Student: What are the two starting sequences?

Tutor: The target is a DUF982 domain-containing protein from Hyphomicrobiales, possibly just one domain of it: MSKPMEIRPFGIAIDVKPGGYRVVKSIQQMSEILLDRWPEDKRNDDWEVARAACARALDTWTSAEAARAAFIMAAQAANIHVDADASGSSLPKVGDRWL

The binder is a nanobody, numbered sequentially along its chain like the target: QVQLVETGGGLVQAGGSLRLSCAASGNISSIHIMGWFRQAPGKQRELVAAINVGGITVYADSVKGRFTISRDNTKGSVYLQMNSLKPEDTAVYYCAAISLLSRSTVDEYWGRGTQVTVSS

A model of the two together, with the target as the first chain:
Amino acid sequence: MSKPMEIRPFGIAIDVKPGGYRVVKSIQQMSEILLDRWPEDKRNDDWEVARAACARALDTWTSAEAARAAFIMAAQAANIHVDADASGSSLPKVGDRWL
Amino acid sequence: QVQLVETGGGLVQAGGSLRLSCAASGNISSIHIMGWFRQAPGKQRELVAAINVGGITVYADSVKGRFTISRDNTKGSVYLQMNSLKPEDTAVYYCAAISLLSRSTVDEYWGRGTQVTVSS
């Protein structure tokens, strides 16, 4: 058994209603999404990097931040929307906020 | 193996600009993500910005709108344009790279860092 390795939270629009976000708070949650929820036709090199970075990032904050960045990039490459300020005011909305 | 060398750090007044450069050497073709981290005295190292081979970027909230990361695909170089600098941006800035070597295997590489000091 292990404690979740925490990261700065972010929202990801996967397995949610339009405009909604799942809040991701740990390496374990990122790994679960990559392995269990990621569309199979979107498992490209960005996905491979994110999965490997999550597996590597068990011990250090720097590795946790690198894994978080790699995950967000994989989501963007798959056209899965991410809200990097999930704890802020960037909450579920109708339509897009581009930029 | 990959080696990373940062340049462009220095002293600048608040409101000013600096451009950091990072040159990669060695197995450049394996590099998938390049980016910048920073560490201020007494703080943990934090992500500033990252960019992958496809040009997808991620920024820390504290630097969005002020910093721009870019990448030269042919040289294996990454750049950080830092505008509207604030004293809280003072830190050692480290270049980092993530290489994808084989299925499910990555390596991380780090530069030695370059000091950025923003005076009021």
């Amino acid at each position: 058994m292990s404690k979740p390795m925490e990261i700065r939270p972010f929202g990801i629009a996967i397995d949610v209603k339009p405009g909604g976000y799942r809040v991701v708070k740990s390496i374990q949650q990122m790994s679960e999404i990559l392995l269990d929820r990621w569309p199979e036709d979107k498992r490209n090199d960005d996905w491979e990097v994110a999965r490997a970075a999550c597996a590597r990032a068990l011990d250090t904050w720097t590795s946790a931040e690198a894994a978080r960045a790699a995950f967000i990039m994989a989501a963007q490459a798959a056209n899965i929307h991410v809200d990097a300020d999930a704890s802020g005011s960037s909450l579920p909305k109708v339509g897009d906020r581009w930029l | 193996q990959v080696q990373l060398v940062e340049t462009g750090g220095g002293l600048v007044q608040a409101g000013g600009s600096l451009r950091l450069s990072c040159a990669a050497s060695g197995n450049i073709s394996s590099i998938h993500i390049m980016g910048w981290f920073r560490q201020a005295p007494g703080k943990q190292r934090e992500l500033v910005a990252a960019i992958n081979v496809g040009g997808i970027t991620v920024y820390a909230d504290s630097v969005k709108g002020r910093f721009t990361i870019s990448r030269d695909n042919t040289k294996g170089s990454v750049y950080l344009q830092m505008n509207s600098l604030k004293p809280e941006d003072t830190a050692v800035y480290y270049c980092a790279a993530i290489s994808l070597l084989s299925r499910s295997t990555v390596d991380e590489y780090w530069g030695r860092g370059t000091q950025v000091t923003v005076s009021s």

Student: Where do they meet?

Tutor: Mainly on the target's helices, from Asp45 to Arg56 and from Glu65 to Ala77. The binder's CDR3 lies along the first stretch, CDR2 and some framework mostly along the second, and CDR1 touches both. All structures and outcomes here are model predictions, plausible but unverified by experiment. Each round swaps binder residues in the reference, the best design so far.

Student: How would you characterise the effect of p.Val58Arg on binding?

Tutor: Very unfavourable: predicted binding suffers badly. The binder's Val58, in CDR2, rests against target Ile72 and Met73. With arginine no reliable pose emerges, probably because a long, charged side chain suits that greasy patch poorly.

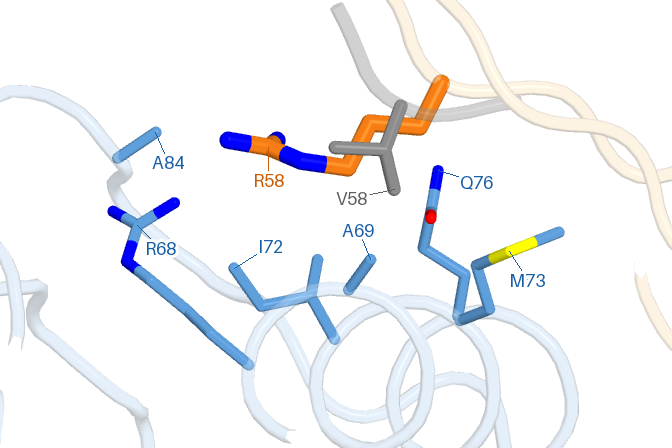
The site of p.Val58Arg near target Ile72 and Met73, with the old side chain gray, the new one orange and target residues blue. In every panel, a dashed line is a polar contact in that particular model; a bond that most other predictions lack is treated as absent in the text.

Student: Would p.Val106Phe with p.Asp107Lys be worth keeping?

Tutor: No, predicted binding declines. In CDR3, Val106 nestles against target Val49 and Ala52, while Asp107 forms a salt bridge with target Arg56. The variant cannot be placed confidently. Crowding by the ring or repulsion between lysine and arginine could each be responsible.

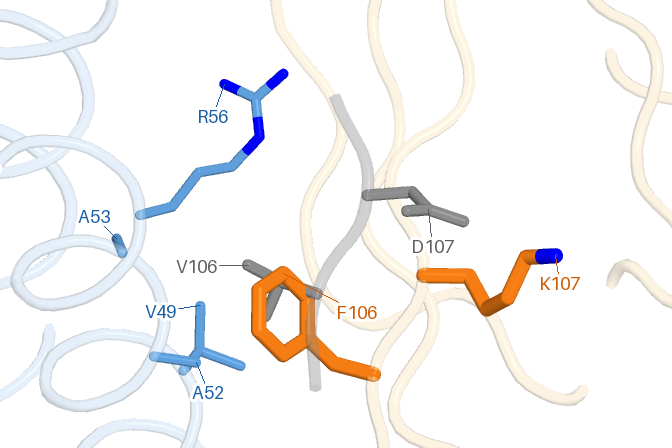
The sites of p.Val106Phe and p.Asp107Lys, with target Val49, Ala52, Ala53 and Arg56.

Student: Is the binder worse after p.Glu108Phe?

Tutor: No, it is predicted to bind better, and becomes the reference. This CDR3 position gives up a salt bridge with target Arg56, but the ring lies against target Ala53, Arg56, Ser63 and Ala66. The broader contact apparently outweighs the lost charge pair.

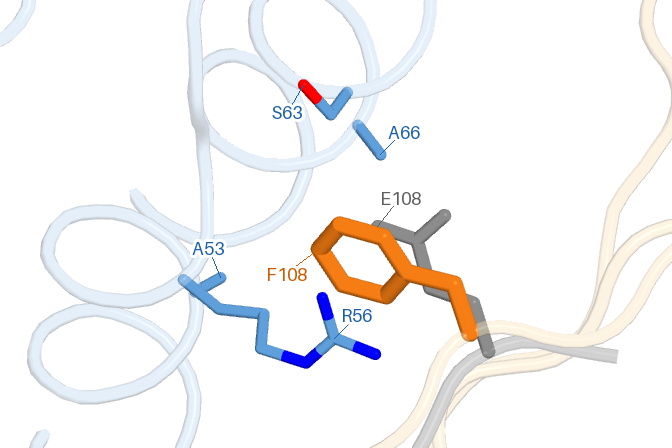
The site of p.Glu108Phe, with target Ala53, Arg56, Ser63 and Ala66.

Student: Which way does affinity move with p.Ile33Thr and p.Leu100Ile?

Tutor: Sharply downward, in the model. In CDR1, Ile33 sits against target Ala70 and Met73, whereas threonine only grazes target Val49 and Met73. In CDR3, isoleucine keeps leucine's contacts with target Asp45 and Val49. That points to lost nonpolar packing at 33, though neither swap is isolated and other contacts rearrange.

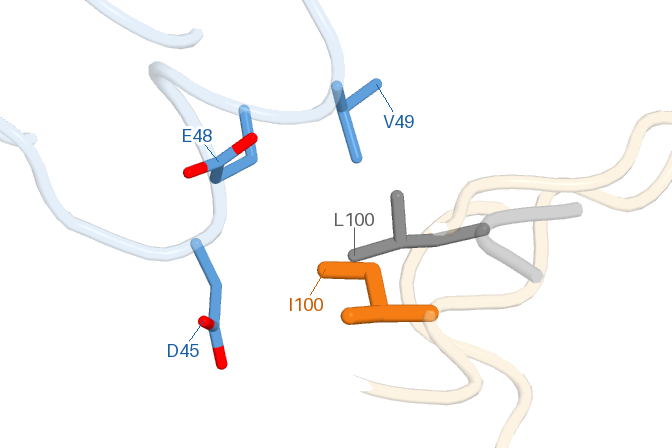
The site of p.Leu100Ile, with target Asp45, Glu48 and Val49.

Student: What is the effect of p.Asn52Asp, p.Ser104Lys and p.Phe108Pro together?

Tutor: Neutral: predicted binding is essentially unaltered, so the reference stands. In CDR2, Asn52's hydrogen bond to target Asp46 gives way to like charges close together. In CDR3, Ser104 hydrogen-bonds to target Glu48 and Arg51; lysine forms a salt bridge with the former and a backbone hydrogen bond with the latter. Proline retains only the ring's contact with target Arg56. Gains and losses may cancel.

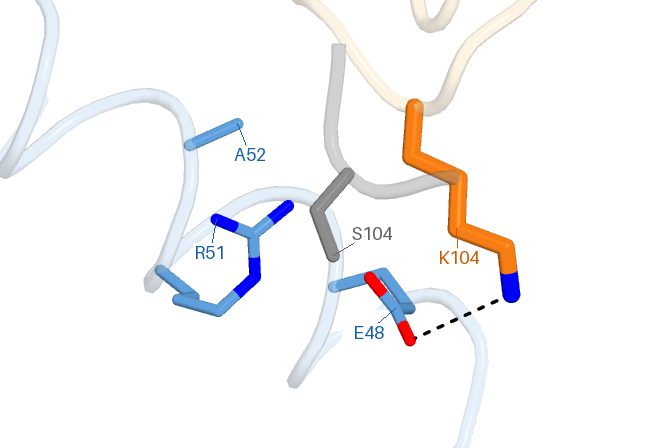
The site of p.Ser104Lys, with target Glu48, Arg51 and Ala52.

Student: Would p.Ser104Asp be worth adopting?

Tutor: Not especially; computed binding barely changes. Aspartate pairs with target Arg51 but sits near the like-charged Glu48, which gains a salt bridge with binder Arg103. With opposite target charges side by side, either charge at 104 may find both a partner and an opponent.

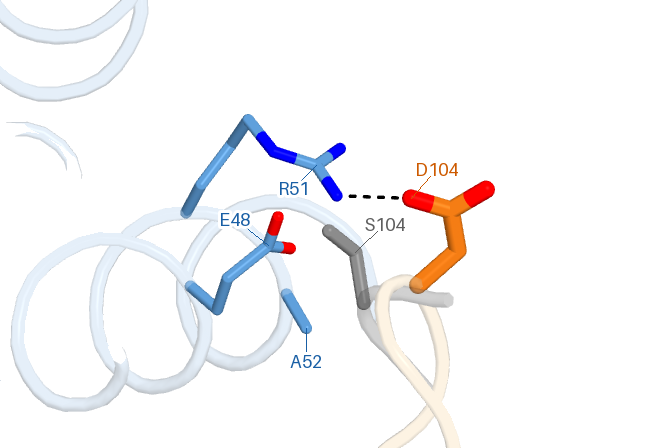
The site of p.Ser104Asp, with target Glu48, Arg51 and Ala52.

Student: Do p.His32Ser and p.Val106Arg make a worse binder?

Tutor: Yes, far worse by prediction, with no dependable pose. In CDR1, His32 hydrogen-bonds to target Asp46 and touches Asp45 and Val49, which serine may be too short to do. Arginine at 106 brings bulk to a close-fitting spot and positive charge near target Arg56. Either could be at fault.

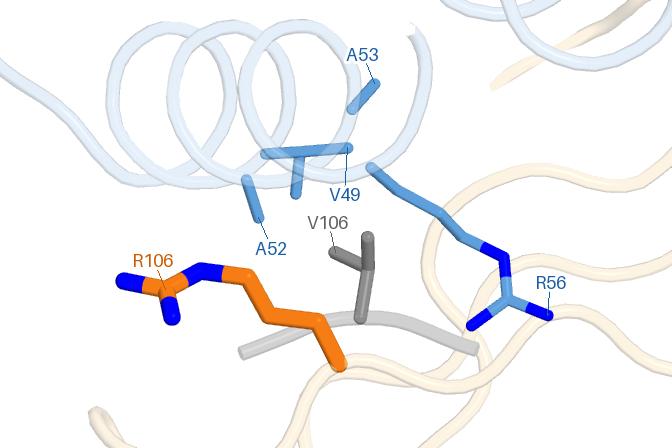
The site of p.Val106Arg, with target Val49, Ala52, Ala53 and Arg56.

Student: Where does affinity go with p.Ile98Val, p.Thr105Ser and p.Phe108Ser?

Tutor: Steeply downward, as modelled. Within CDR3, Val98 meets target Val49, which isoleucine only brushed, but Ser105 loses threonine's faint touch on target Ala52 and Ser108 keeps none of the ring's contacts. The pose shifts, and the framework lets go of target Trp61 and Thr62. Position 108 loses most, but blame cannot be assigned to it alone.

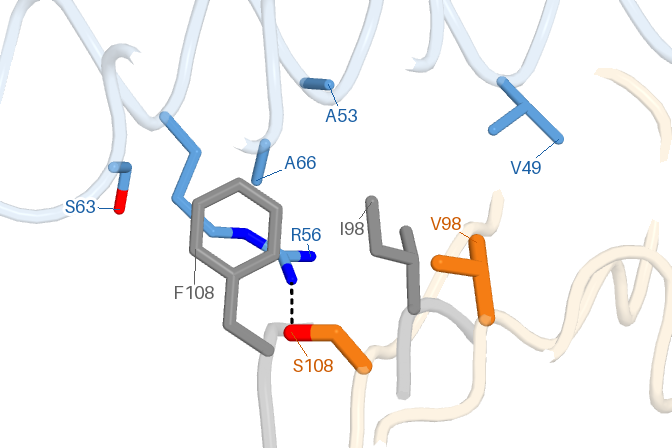
The sites of p.Phe108Ser and p.Ile98Val, with target Val49, Ala53, Arg56, Ser63 and Ala66.

Student: How would you describe the effect of p.Asn52Ser, p.Ile98Gly and p.Phe108Leu?

Tutor: Strongly unfavourable for predicted binding. Ser52 loses the hydrogen bond to target Asp46, Gly98 has no lasting contact, and Leu108 lies against only target Arg56. Binder Val106 and Asp107 also lose their polar links to that arginine. Glycine may loosen CDR3, but that is inference.

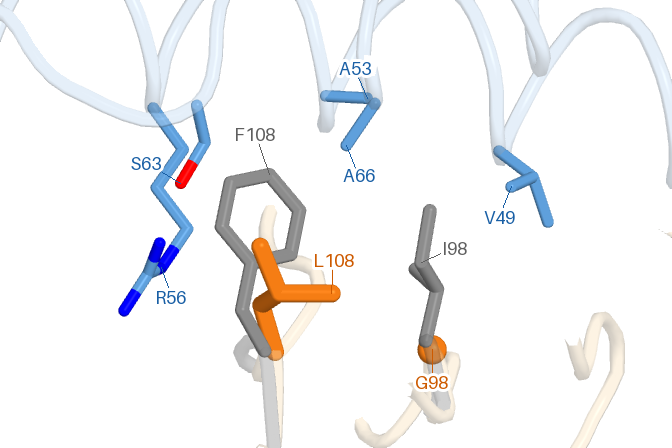
The sites of p.Phe108Leu and p.Ile98Gly, with target Val49, Ala53, Arg56, Ser63 and Ala66.

Student: Are p.Ile51Leu and p.Ser104Trp worth keeping?

Tutor: Not particularly; expected binding hardly moves. Either residue at CDR2 position 51 just skims target Met73. Tryptophan trades serine's hydrogen bonds for a lean against target Arg51, while framework Leu47 picks up target Glu65 and Ala69. Those serine bonds seem dispensable.

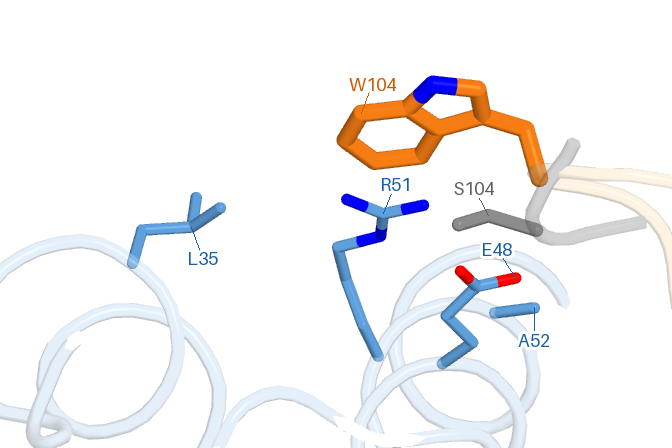
The site of p.Ser104Trp, with target Leu35, Glu48, Arg51 and Ala52.

Student: Is the binder worse with p.Ile33Glu, p.Asn52Ser and p.Asp107Asn?

Tutor: Yes, it is predicted to bind worse. Glu33 still reaches target Ala70 and Met73 but brings negative charge near target Asp46, to which Ser52 offers no hydrogen bond. Uncharged Asn107 loses the salt bridge with target Arg56. Each is a plausible cost.

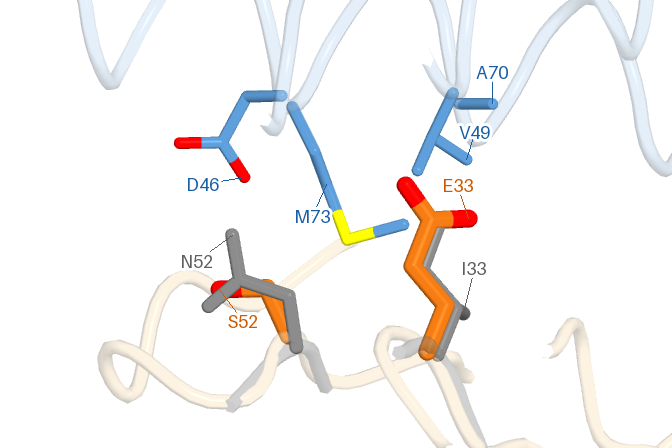
The sites of p.Ile33Glu and p.Asn52Ser, with target Asp46, Val49, Ala70 and Met73.

Student: Which direction does affinity take with p.Thr57Ile?

Tutor: Nowhere; the prediction stays put. Both side chains at this CDR2 position scarcely reach target Gln76, so extra hydrophobic surface probably has little to cover. Binder Val106 loses its backbone hydrogen bond to target Arg56, without evident cost.

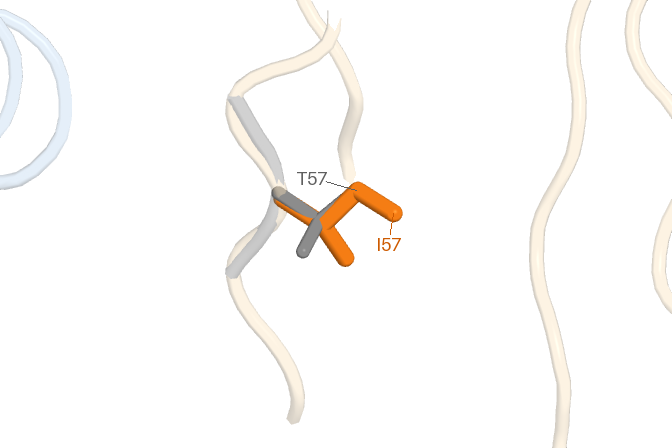
The site of p.Thr57Ile, with no target residue close enough to be drawn.

Student: What does p.Val106Thr do to binding?

Tutor: It is unfavourable: modelled binding suffers. Threonine keeps the backbone hydrogen bond to target Arg56 and the contact with Ala52, but loses Val49 and Ala53. It is nearly valine's shape, with a hydroxyl replacing a methyl, so this spot seems to need nonpolar character as well as fit.

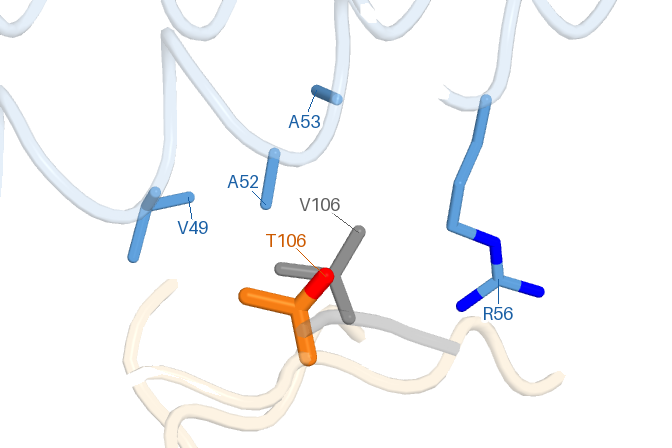
The site of p.Val106Thr, with target Val49, Ala52, Ala53 and Arg56.

Student: Would p.Asn52Trp, p.Ile56Tyr and p.Leu100Tyr be worth taking forward?

Tutor: No, predicted binding declines sharply, and no trustworthy pose remains. Large rings replace the hydrogen-bond partner of target Asp46, the CDR2 isoleucine covering target Met73, Gln76 and Ala77, and the leucine on target Val49. Crowding is plausible, but no particular ring can be blamed.

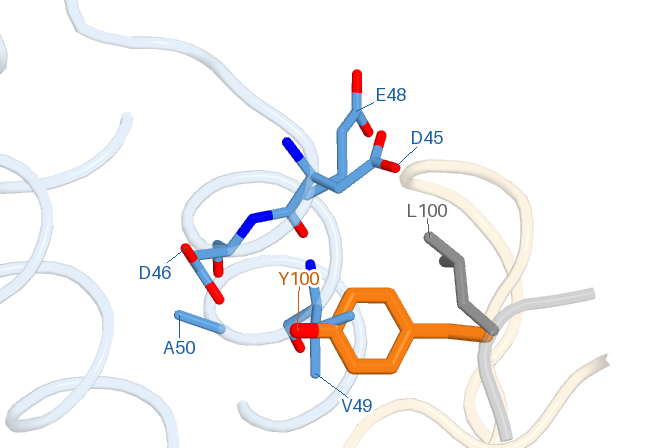
The site of p.Leu100Tyr, with the variant laid onto the earlier pose beside target Asp45, Asp46, Glu48 and Val49.

Student: Does p.Phe108Leu by itself make a worse binder?

Tutor: No, it is expected to bind about the same, so phenylalanine stays. Leucine only brushes target Arg56 and Ser63, so the ring's packing is evidently not essential and cannot fully explain its advantage over glutamate. The earlier drop involving leucine probably depended on the swaps at 52 or 98.

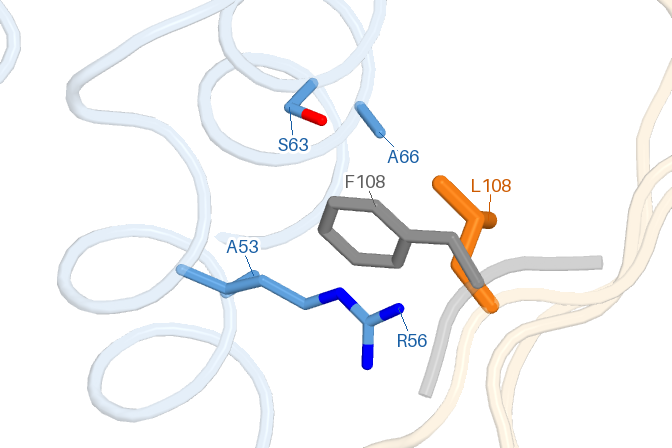
The site of p.Phe108Leu, with target Ala53, Arg56, Ser63 and Ala66.

Student: How does affinity move with p.Leu100Phe and p.Ser104Gly?

Tutor: Upward, in the prediction, and both enter the reference. Phe100 covers target Glu48 and Val49, where leucine met Asp45 and Val49. Gly104 sheds serine's hydrogen bonds and just grazes target Ala52. The ring may fit better, or glycine may let the loop settle; the pair shares the credit.

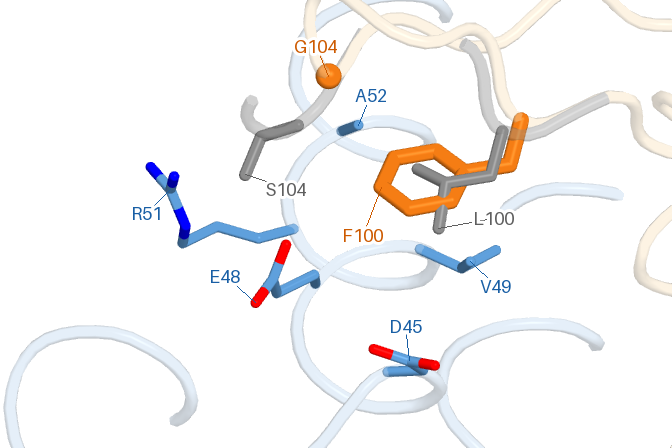
The sites of p.Leu100Phe and p.Ser104Gly, with target Asp45, Glu48, Val49, Arg51 and Ala52.

Student: And the effect of p.Val58Ile, p.Phe100Trp and p.Phe108Asp?

Tutor: Favourable: predicted binding improves, and all three are kept. Ile58 holds target Ile72, Met73 and Gln76, and Trp100 holds target Glu48 and Val49, like their predecessors but with more surface. Asp108 exchanges broad ring contact for a hydrogen bond to target Ser63, still touching Ala66. Binder Gly104 gains a backbone hydrogen bond to target Arg51. No swap's share can be separated.

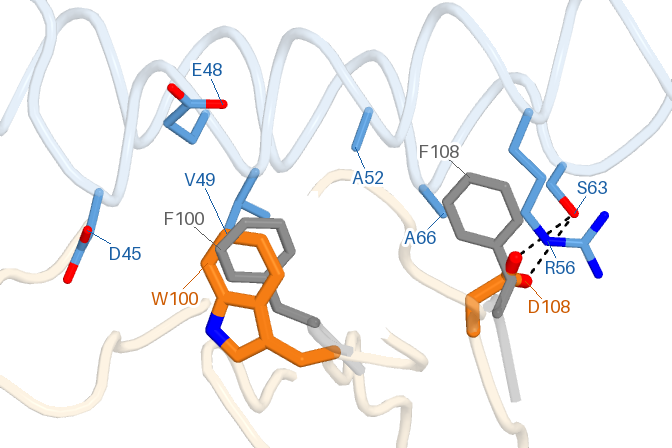
The sites of p.Phe108Asp and p.Phe100Trp, with target Glu48, Val49, Ser63 and Ala66.

Student: Which design is best overall?

Tutor: That one, carrying p.Val58Ile, p.Leu100Trp, p.Ser104Gly and p.Glu108Asp relative to the start. It has a confidently modelled interface and is predicted to bind far better than the original: QVQLVETGGGLVQAGGSLRLSCAASGNISSIHIMGWFRQAPGKQRELVAAINVGGITIYADSVKGRFTISRDNTKGSVYLQMNSLKPEDTAVYYCAAISWLSRGTVDDYWGRGTQVTVSS

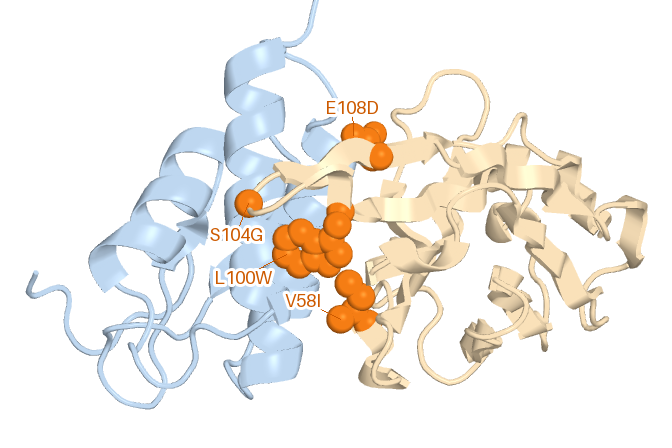
The whole final complex, target pale blue and binder pale orange, with side chains that differ from the start as orange spheres.

Student: So what does this target want from a binder?

Tutor: The predictions favour nonpolar cover on both helical stretches. Binder Ile33, Ile56 and Ile58 gather around target Met73, while Val106 and a ring at 100 flank target Val49. The best design also retains His32 and Asn52 hydrogen-bonded to target Asp46, and Asp107 paired with target Arg56, though none of these is changed alone.

Position 104 tolerates many side chains, with glycine in the best design, and 57 seems to matter little. At 108, phenylalanine, leucine and aspartate all appear in well-placed designs, so no single chemistry is required.

The predictions argue most directly against arginine at 58 and a hydroxyl at 106. From combined swaps, they also caution against bulk at 106, polar residues at 33, shrinking 32 or 98, removing the negative charge at 107, and adding large rings at 52, 56 and 100 all at once.